The starting design was an 89-residue helical minibinder, modelled against a BMC domain-containing protein from Sporosarcina.

Target sequence: MKEALGMIEVFGVAHSIIIADSMLKTSNIRILSTEEVSQAYYTVVIVGDVDSVHLAIEQGREIADKADVLIASKVIARPMRETITNMLEKTYEK

Starting design: PSLKELLEMVLKKVEEYEAEHPDFTAQVMIAKKMIRAVENGESAQEFEILMILMIMRVQANQQSDNKQIRERASTVKEMLAPVYAAHLS

The predicted pose of the binder on its target:
């Protein structure tokens, strides 16, 4: 209910593991999954309270930026269905 | 059409686009993972995570410098609305 979802996508499985390990050690979050999105692009999905998820994603981004492997990240603090609906947003029609 | 049938239509479309633009490779891989999730009876949460990843890839392509890639990404986005509606049913 009160848990947020965090996603960070990076180039390379080794960096995805390093970043996931760092987030686990420094924030009160759990790894929900790791998804290979494309050749060598990995998304680490985390869950926890919203503040912990924000902190973890910020740390993961810092590590990934330093290694020049950051592709994307996102924090979802709202219910997942609302977020998906908003991301699909109604095509503007006139 | 069933959720799986709608996803197969998405997969066919993004495979067609990938043949001309490798910018769609991630969408092909995610579509395959979504079909596998349905086939394996994976949780609604797992499917919704894949849905978010797919939409993020579509949005990235909608910001491409290439007009054809932007237009094709918009077509894929339109196909995702009925997919999500079927998931919620």

The binder's third helix ran through the interface, setting I52 and I55 against a hydrophobic patch that included target I84, M87 and L88. Its second helix rested on the target strand around V37, and its fourth reached target R81 and L88. Binder K33, E48 and R57 formed salt bridges with target E35, R81 and E9, respectively.

All structures and outcomes here were computed, and none was confirmed by experiment.

## Step 1: position 46

The first substitution was E to K at position 46, where the binder's glutamate sat near the similarly charged target E35. The bottom line was essentially unchanged predicted binding. Lysine formed a salt bridge with E35, but binder M51 lost contact with target L88. The starting design remained the current lead.

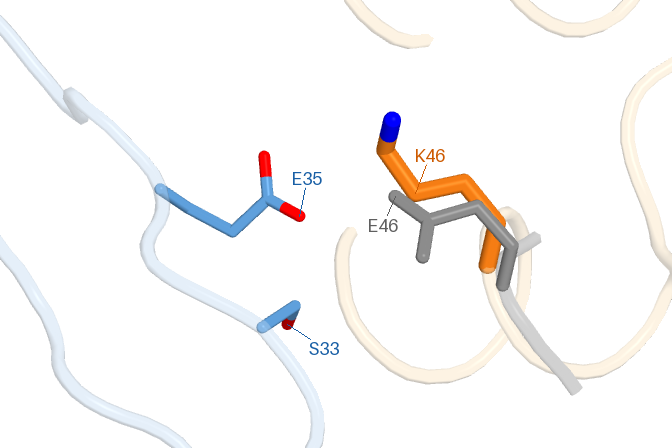
E to K at position 46, with the old side chain gray, the new one orange, and target S33 and E35 blue. In every panel, a dashed line is a polar contact in that particular model; only those that persist from model to model count as bonds in the text.

## Step 2: position 52

I to R at position 52 replaced a side chain nestled among target M7, I76, M80, I84 and M87. Checked computationally, it looked like a major downgrade. No reliable binding arrangement emerged, probably because this greasy pocket could not accommodate a long, charged residue.

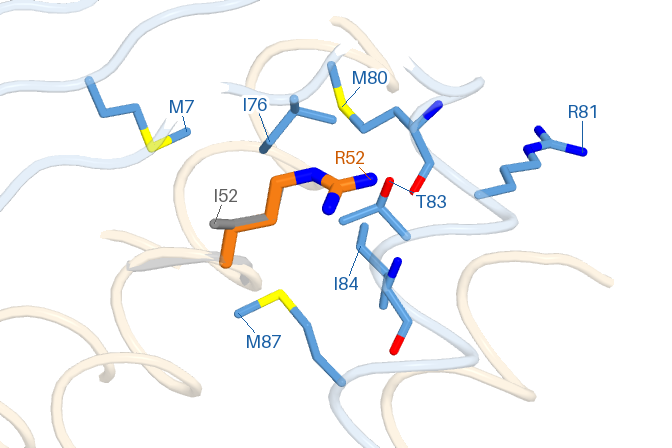
I to R at position 52, overlaid on the earlier pose near target M7, I76, M80 and I84.

## Step 3: position 48

E to W at position 48 changed a residue that touched target M80 and I84 and paired with R81. The takeaway was that predicted binding deteriorated sharply. The binder could not be placed with confidence, and either lost charge or added bulk may explain it.

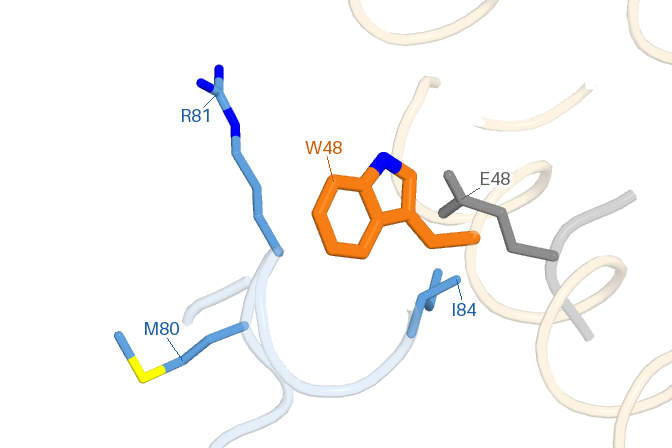
E to W at position 48, beside target M80, R81 and I84.

## Step 4: position 55

I to L at position 55 reshaped the side chain lying against target M87 and L88. With this substitution, predicted affinity climbed. Leucine kept both partners, although binder M51 lost target L88. Moving the branch away from the backbone may have suited the helix and its packing better. This became the current lead.

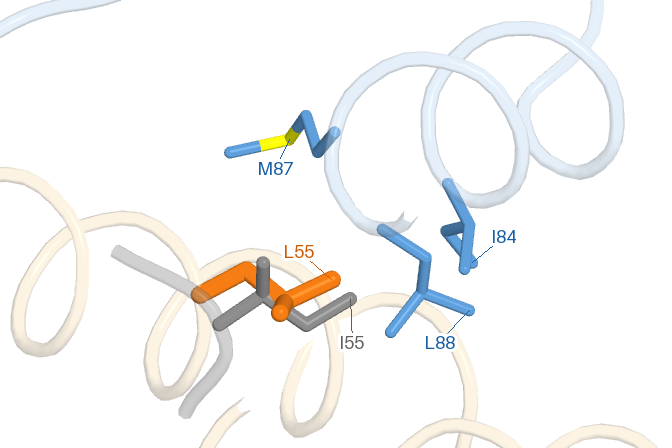
I to L at position 55, facing target I84, M87 and L88.

## Step 5: position 65

D to S at position 65 altered a binder loop residue with no consistent target contact. Applied to the current lead, it was predicted to be neutral. Serine found no steady partner either, suggesting this position contributed little.

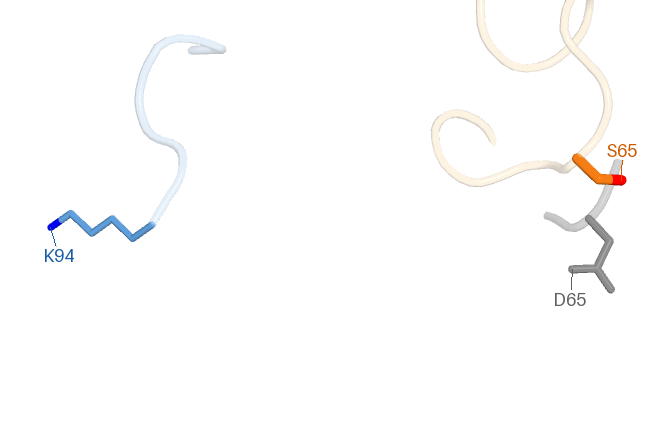
D to S at position 65, shown with target K94.

## Step 6: position 55

L to F at position 55 put an aromatic ring where leucine met target M87 and L88. The bottom line was much poorer predicted binding. Phenylalanine touched the same residues, so the contacts alone did not explain the drop, though the ring may have been too bulky.

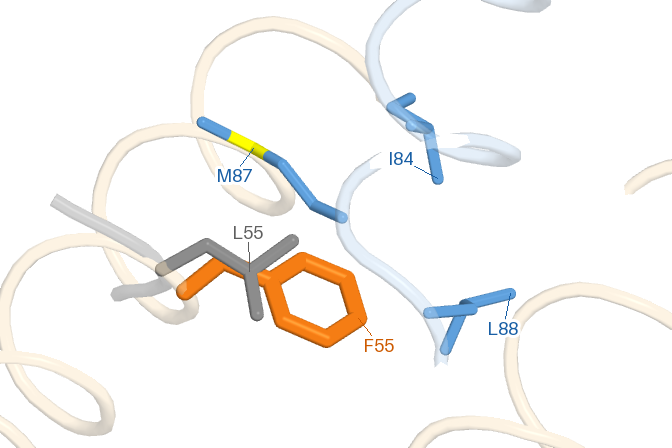
L to F at position 55, against target I84, M87 and L88.

## Step 7: positions 57 and 88

R to K at position 57 came with L to E at position 88. The arginine had paired with target E9, and the leucine had leaned on target R81. In the model, this looked like a wash. Lysine kept the E9 bridge and the new glutamate paired with R81, but binder E48 lost its own R81 bridge, perhaps an even trade.

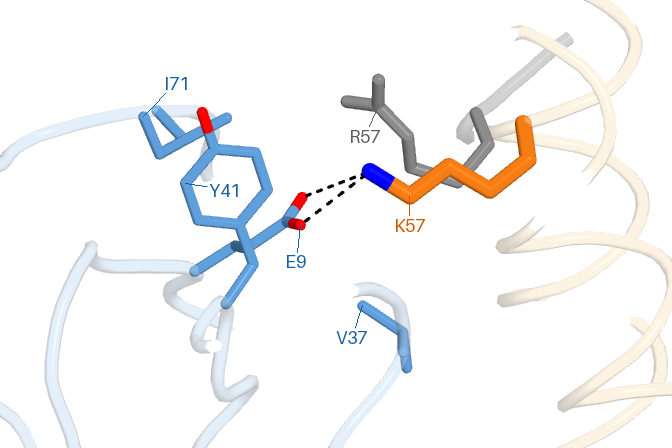
R to K at position 57, near target E9, V37, Y41 and I71.

## Step 8: position 55

L to V at position 55 shortened the side chain touching target M87 and L88. The takeaway was a steep fall in predicted binding. Both contacts survived, but the smaller, beta-branched valine probably filled the space less well.

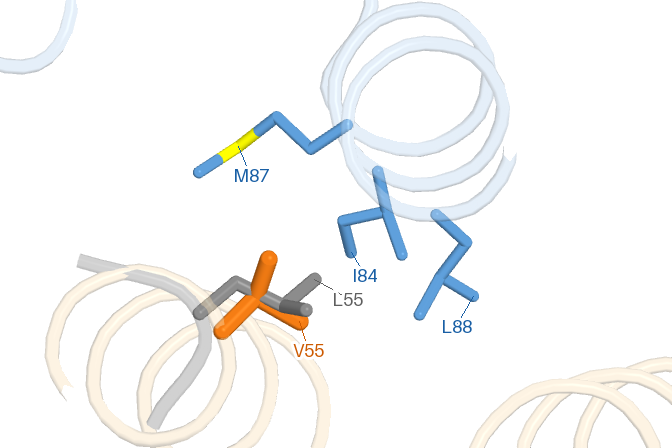
L to V at position 55, beside target I84, M87 and L88.

## Step 9: positions 55 and 59

This step combined L to S at position 55, against target M87 and L88, with Q to N at position 59, which had grazed M87. With both made, predicted affinity dropped steeply. The binder sat differently, with serine touching only M87 and asparagine brushing target N86. Lost hydrophobic packing was a plausible cause, though neither substitution was tested alone.

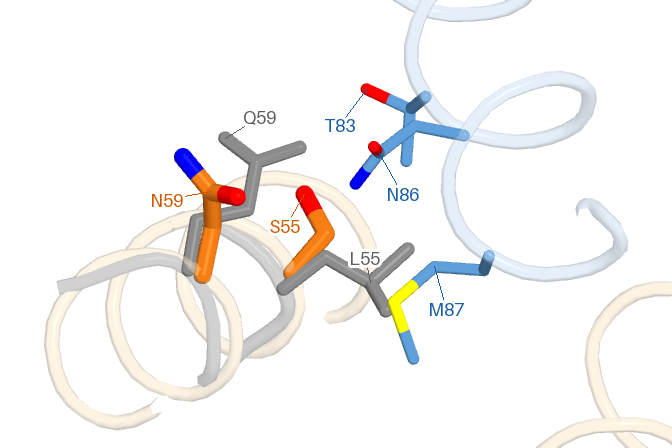
L to S at position 55 and Q to N at position 59 near target T83, N86 and M87, with the old binder overlaid on the new pose.

## Step 10: position 77

K to R at position 77 changed a fourth-helix residue resting on target L88. Applied to the current lead, it made little difference to predicted binding. Arginine kept that contact and hydrogen-bonded to the backbone of target L88 and K90. Binder E48 lost its bridge to target R81, possibly offsetting the gain.

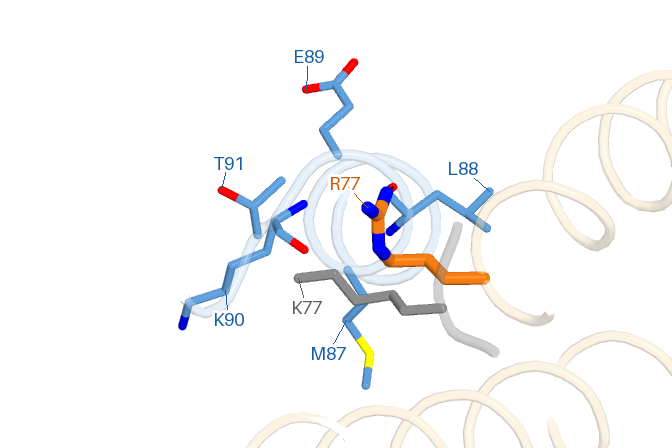
K to R at position 77, alongside target M87 through T91.

## Step 11: positions 55 and 57

L to Q at position 55 and R to D at position 57 changed both the contact with target M87 and L88 and the partner of target E9. The bottom line was far poorer predicted binding. No dependable pose emerged. A polar group on the hydrophobic patch and an acid facing E9 could each have contributed.

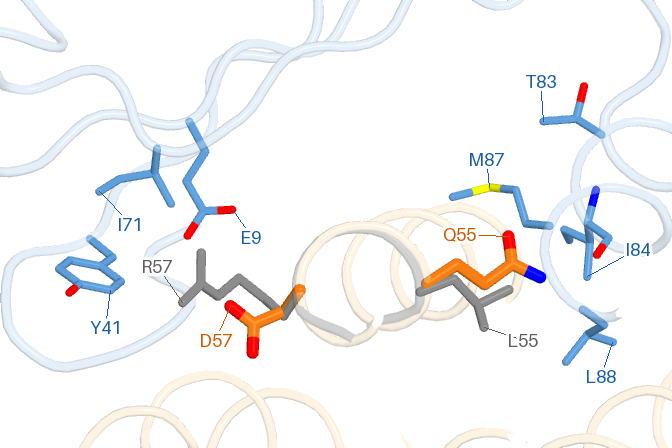
L to Q at position 55 and R to D at position 57, overlaid on the earlier pose near target E9, M87 and L88.

## Step 12: position 46

E to L at position 46 removed the negative charge near target E35. Checked computationally, it looked like a downgrade. Leucine only skimmed E35. The contacts did not explain the loss, but removing a like charge was apparently not enough to help.

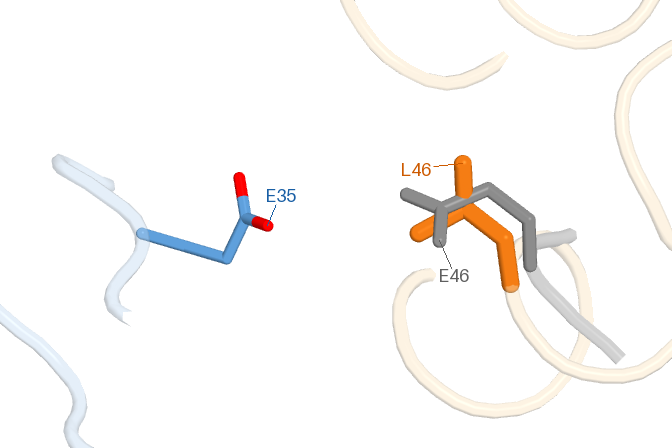
E to L at position 46, next to target E35.

## Step 13: position 26

A to R at position 26 lengthened a second-helix residue touching target V37. The takeaway was that predicted binding held steady. Arginine also reached target Y41, but the extra contact seemed to add little.

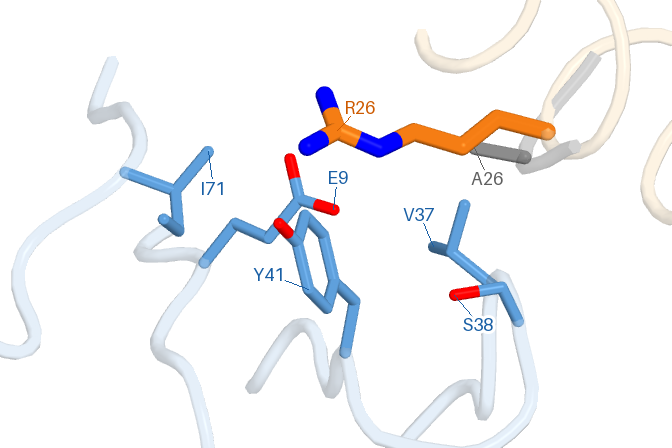
A to R at position 26, near target E9, V37 and Y41.

## Step 14: position 57

R to V at position 57 replaced the salt-bridge partner of target E9. With this substitution, predicted affinity fell. Valine made no lasting target contact, suggesting the position needed reach and positive charge.

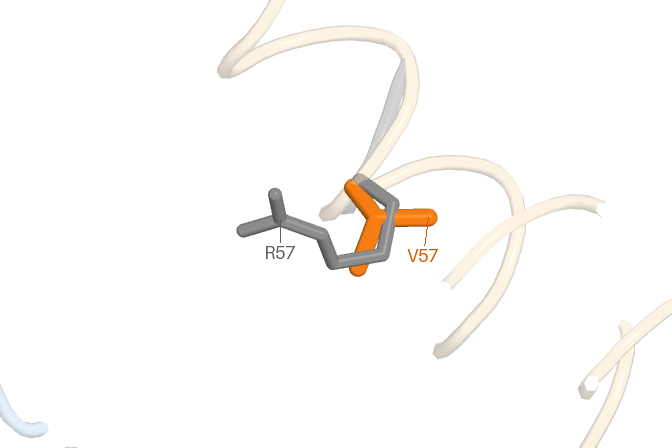
R to V at position 57, with the old binder overlaid on the new pose and no target residue close enough to draw.

## Step 15: positions 29 and 46

M to F at position 29, which lay on target V37 and S38, came with E to R at position 46, near target E35. Applied to the current lead, the pair was predicted to be neutral. Phenylalanine added a contact with target E36 and arginine bridged to E35, leaving the lack of gain unexplained.

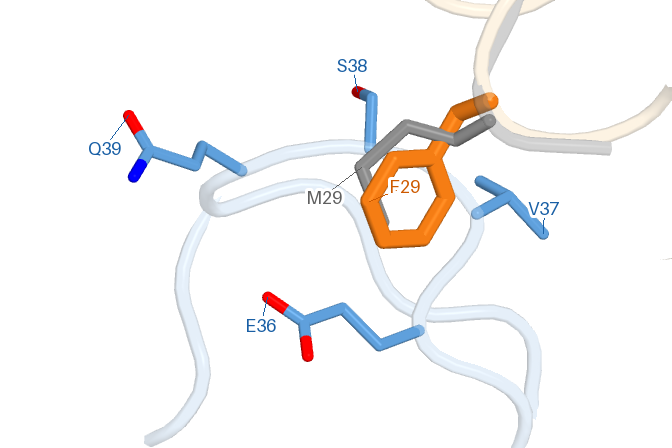
M to F at position 29, along target E36 through Q39.

## Step 16: positions 57 and 84

R to K at position 57, the partner of target E9, was joined by Y to F at position 84, which lay against target R81, I84 and L88. The bottom line was improved predicted binding. Lysine kept the bridge and touched target V37, phenylalanine kept tyrosine's partners, and binder I49 gained contact with target V45. Dropping the hydroxyl may have suited the largely nonpolar surface, but neither substitution was isolated. Both entered the current lead.

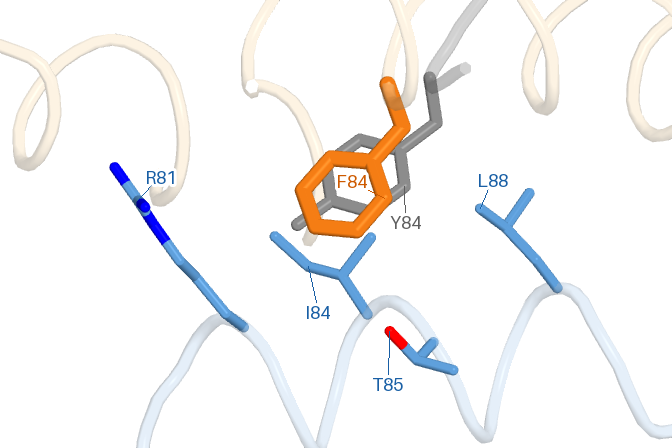
Y to F at position 84, against target R81, I84, T85 and L88.

## Step 17: position 55

L to F at position 55 was tried on the updated design, where leucine touched target I84, M87 and L88. In the model, it looked like a severe downgrade. The ring kept the same neighbors, again suggesting a problem of size or shape.

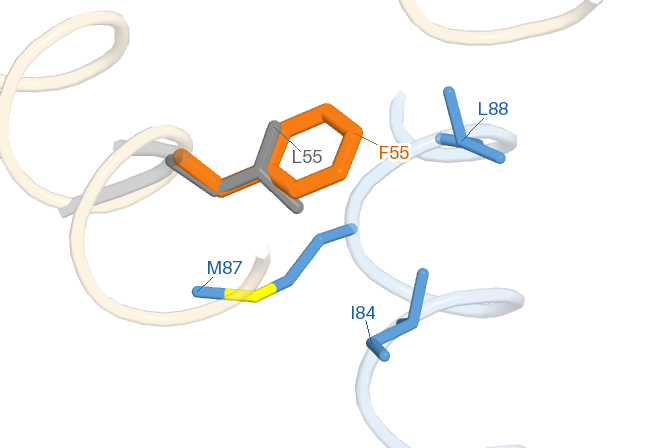
L to F at position 55, among target I84, M87 and L88.

## Step 18: positions 55 and 88

L to E at position 55, facing target I84, M87 and L88, accompanied L to P at position 88, facing target R81. The takeaway was that predicted binding deteriorated badly. The binder's placement became uncertain. Burying a charge, disturbing the fourth helix with proline, or both could have been responsible.

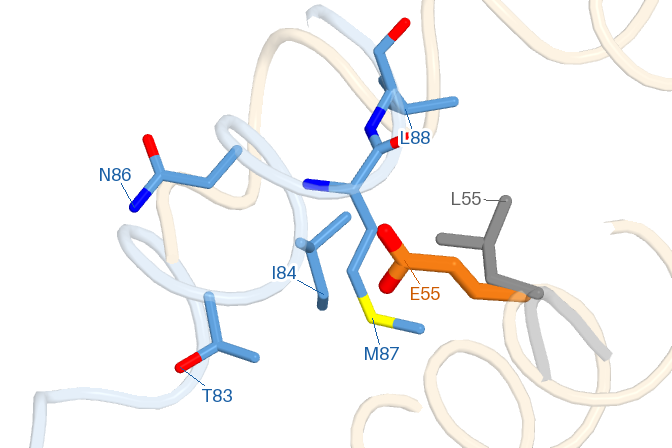
L to E at position 55, overlaid on the earlier pose near target I84, M87 and L88.

## Step 19: position 46

E to R at position 46 replaced a glutamate that now had no consistent target contact. With this substitution, predicted affinity climbed, and the variant became the current lead. Arginine formed a salt bridge with target E35, which probably helped. That bridge brought no net gain in steps 1 and 15, however, so its value seemed to depend on the surrounding sequence.

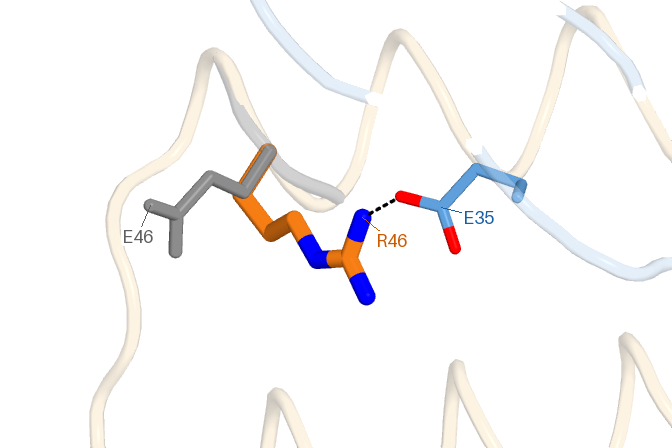
E to R at position 46, beside target E35.

## The resulting design

The best design carried I to L at position 55, R to K at position 57, Y to F at position 84 and E to R at position 46. It was predicted to bind far better than the start, with a confidently modelled interface.

Final design: PSLKELLEMVLKKVEEYEAEHPDFTAQVMIAKKMIRAVENGESAQRFEILMILMLMKVQANQQSDNKQIRERASTVKEMLAPVFAAHLS

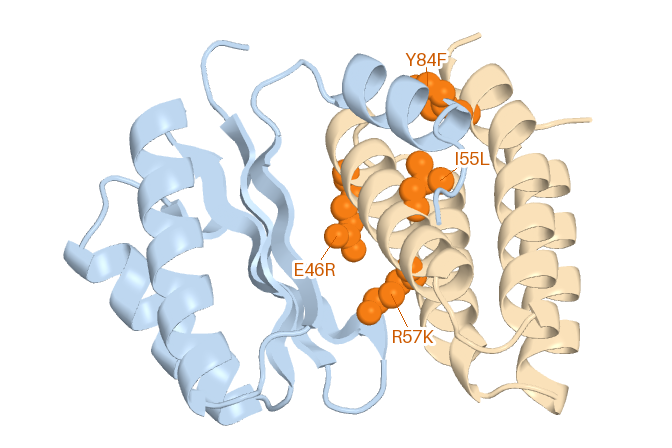
The final complex, with the target pale blue, the binder pale orange, and side chains that differ from the start as orange spheres.

Against this target, the predictions favor a closely fitted hydrophobic center on the binder's third helix: isoleucine at 52 against target M7, I76, M80 and I84, and leucine at 55 against target I84, M87 and L88. An aromatic ring at binder position 84 covers the same target helix, with phenylalanine favored when paired with lysine at 57.

Around that center, they favor complementary charges: binder E48 for target R81, a long positive side chain at 57 for target E9 and, in the final sequence context, arginine at 46 for target E35. Extra contacts from positions 26 and 77 offered no clear benefit.

They argue against arginine at 52, tryptophan at 48, leucine at 46 and valine at 57. Position 55 looks particularly selective, since both valine and phenylalanine fared far worse than leucine, as did every combination that put a polar or charged residue there.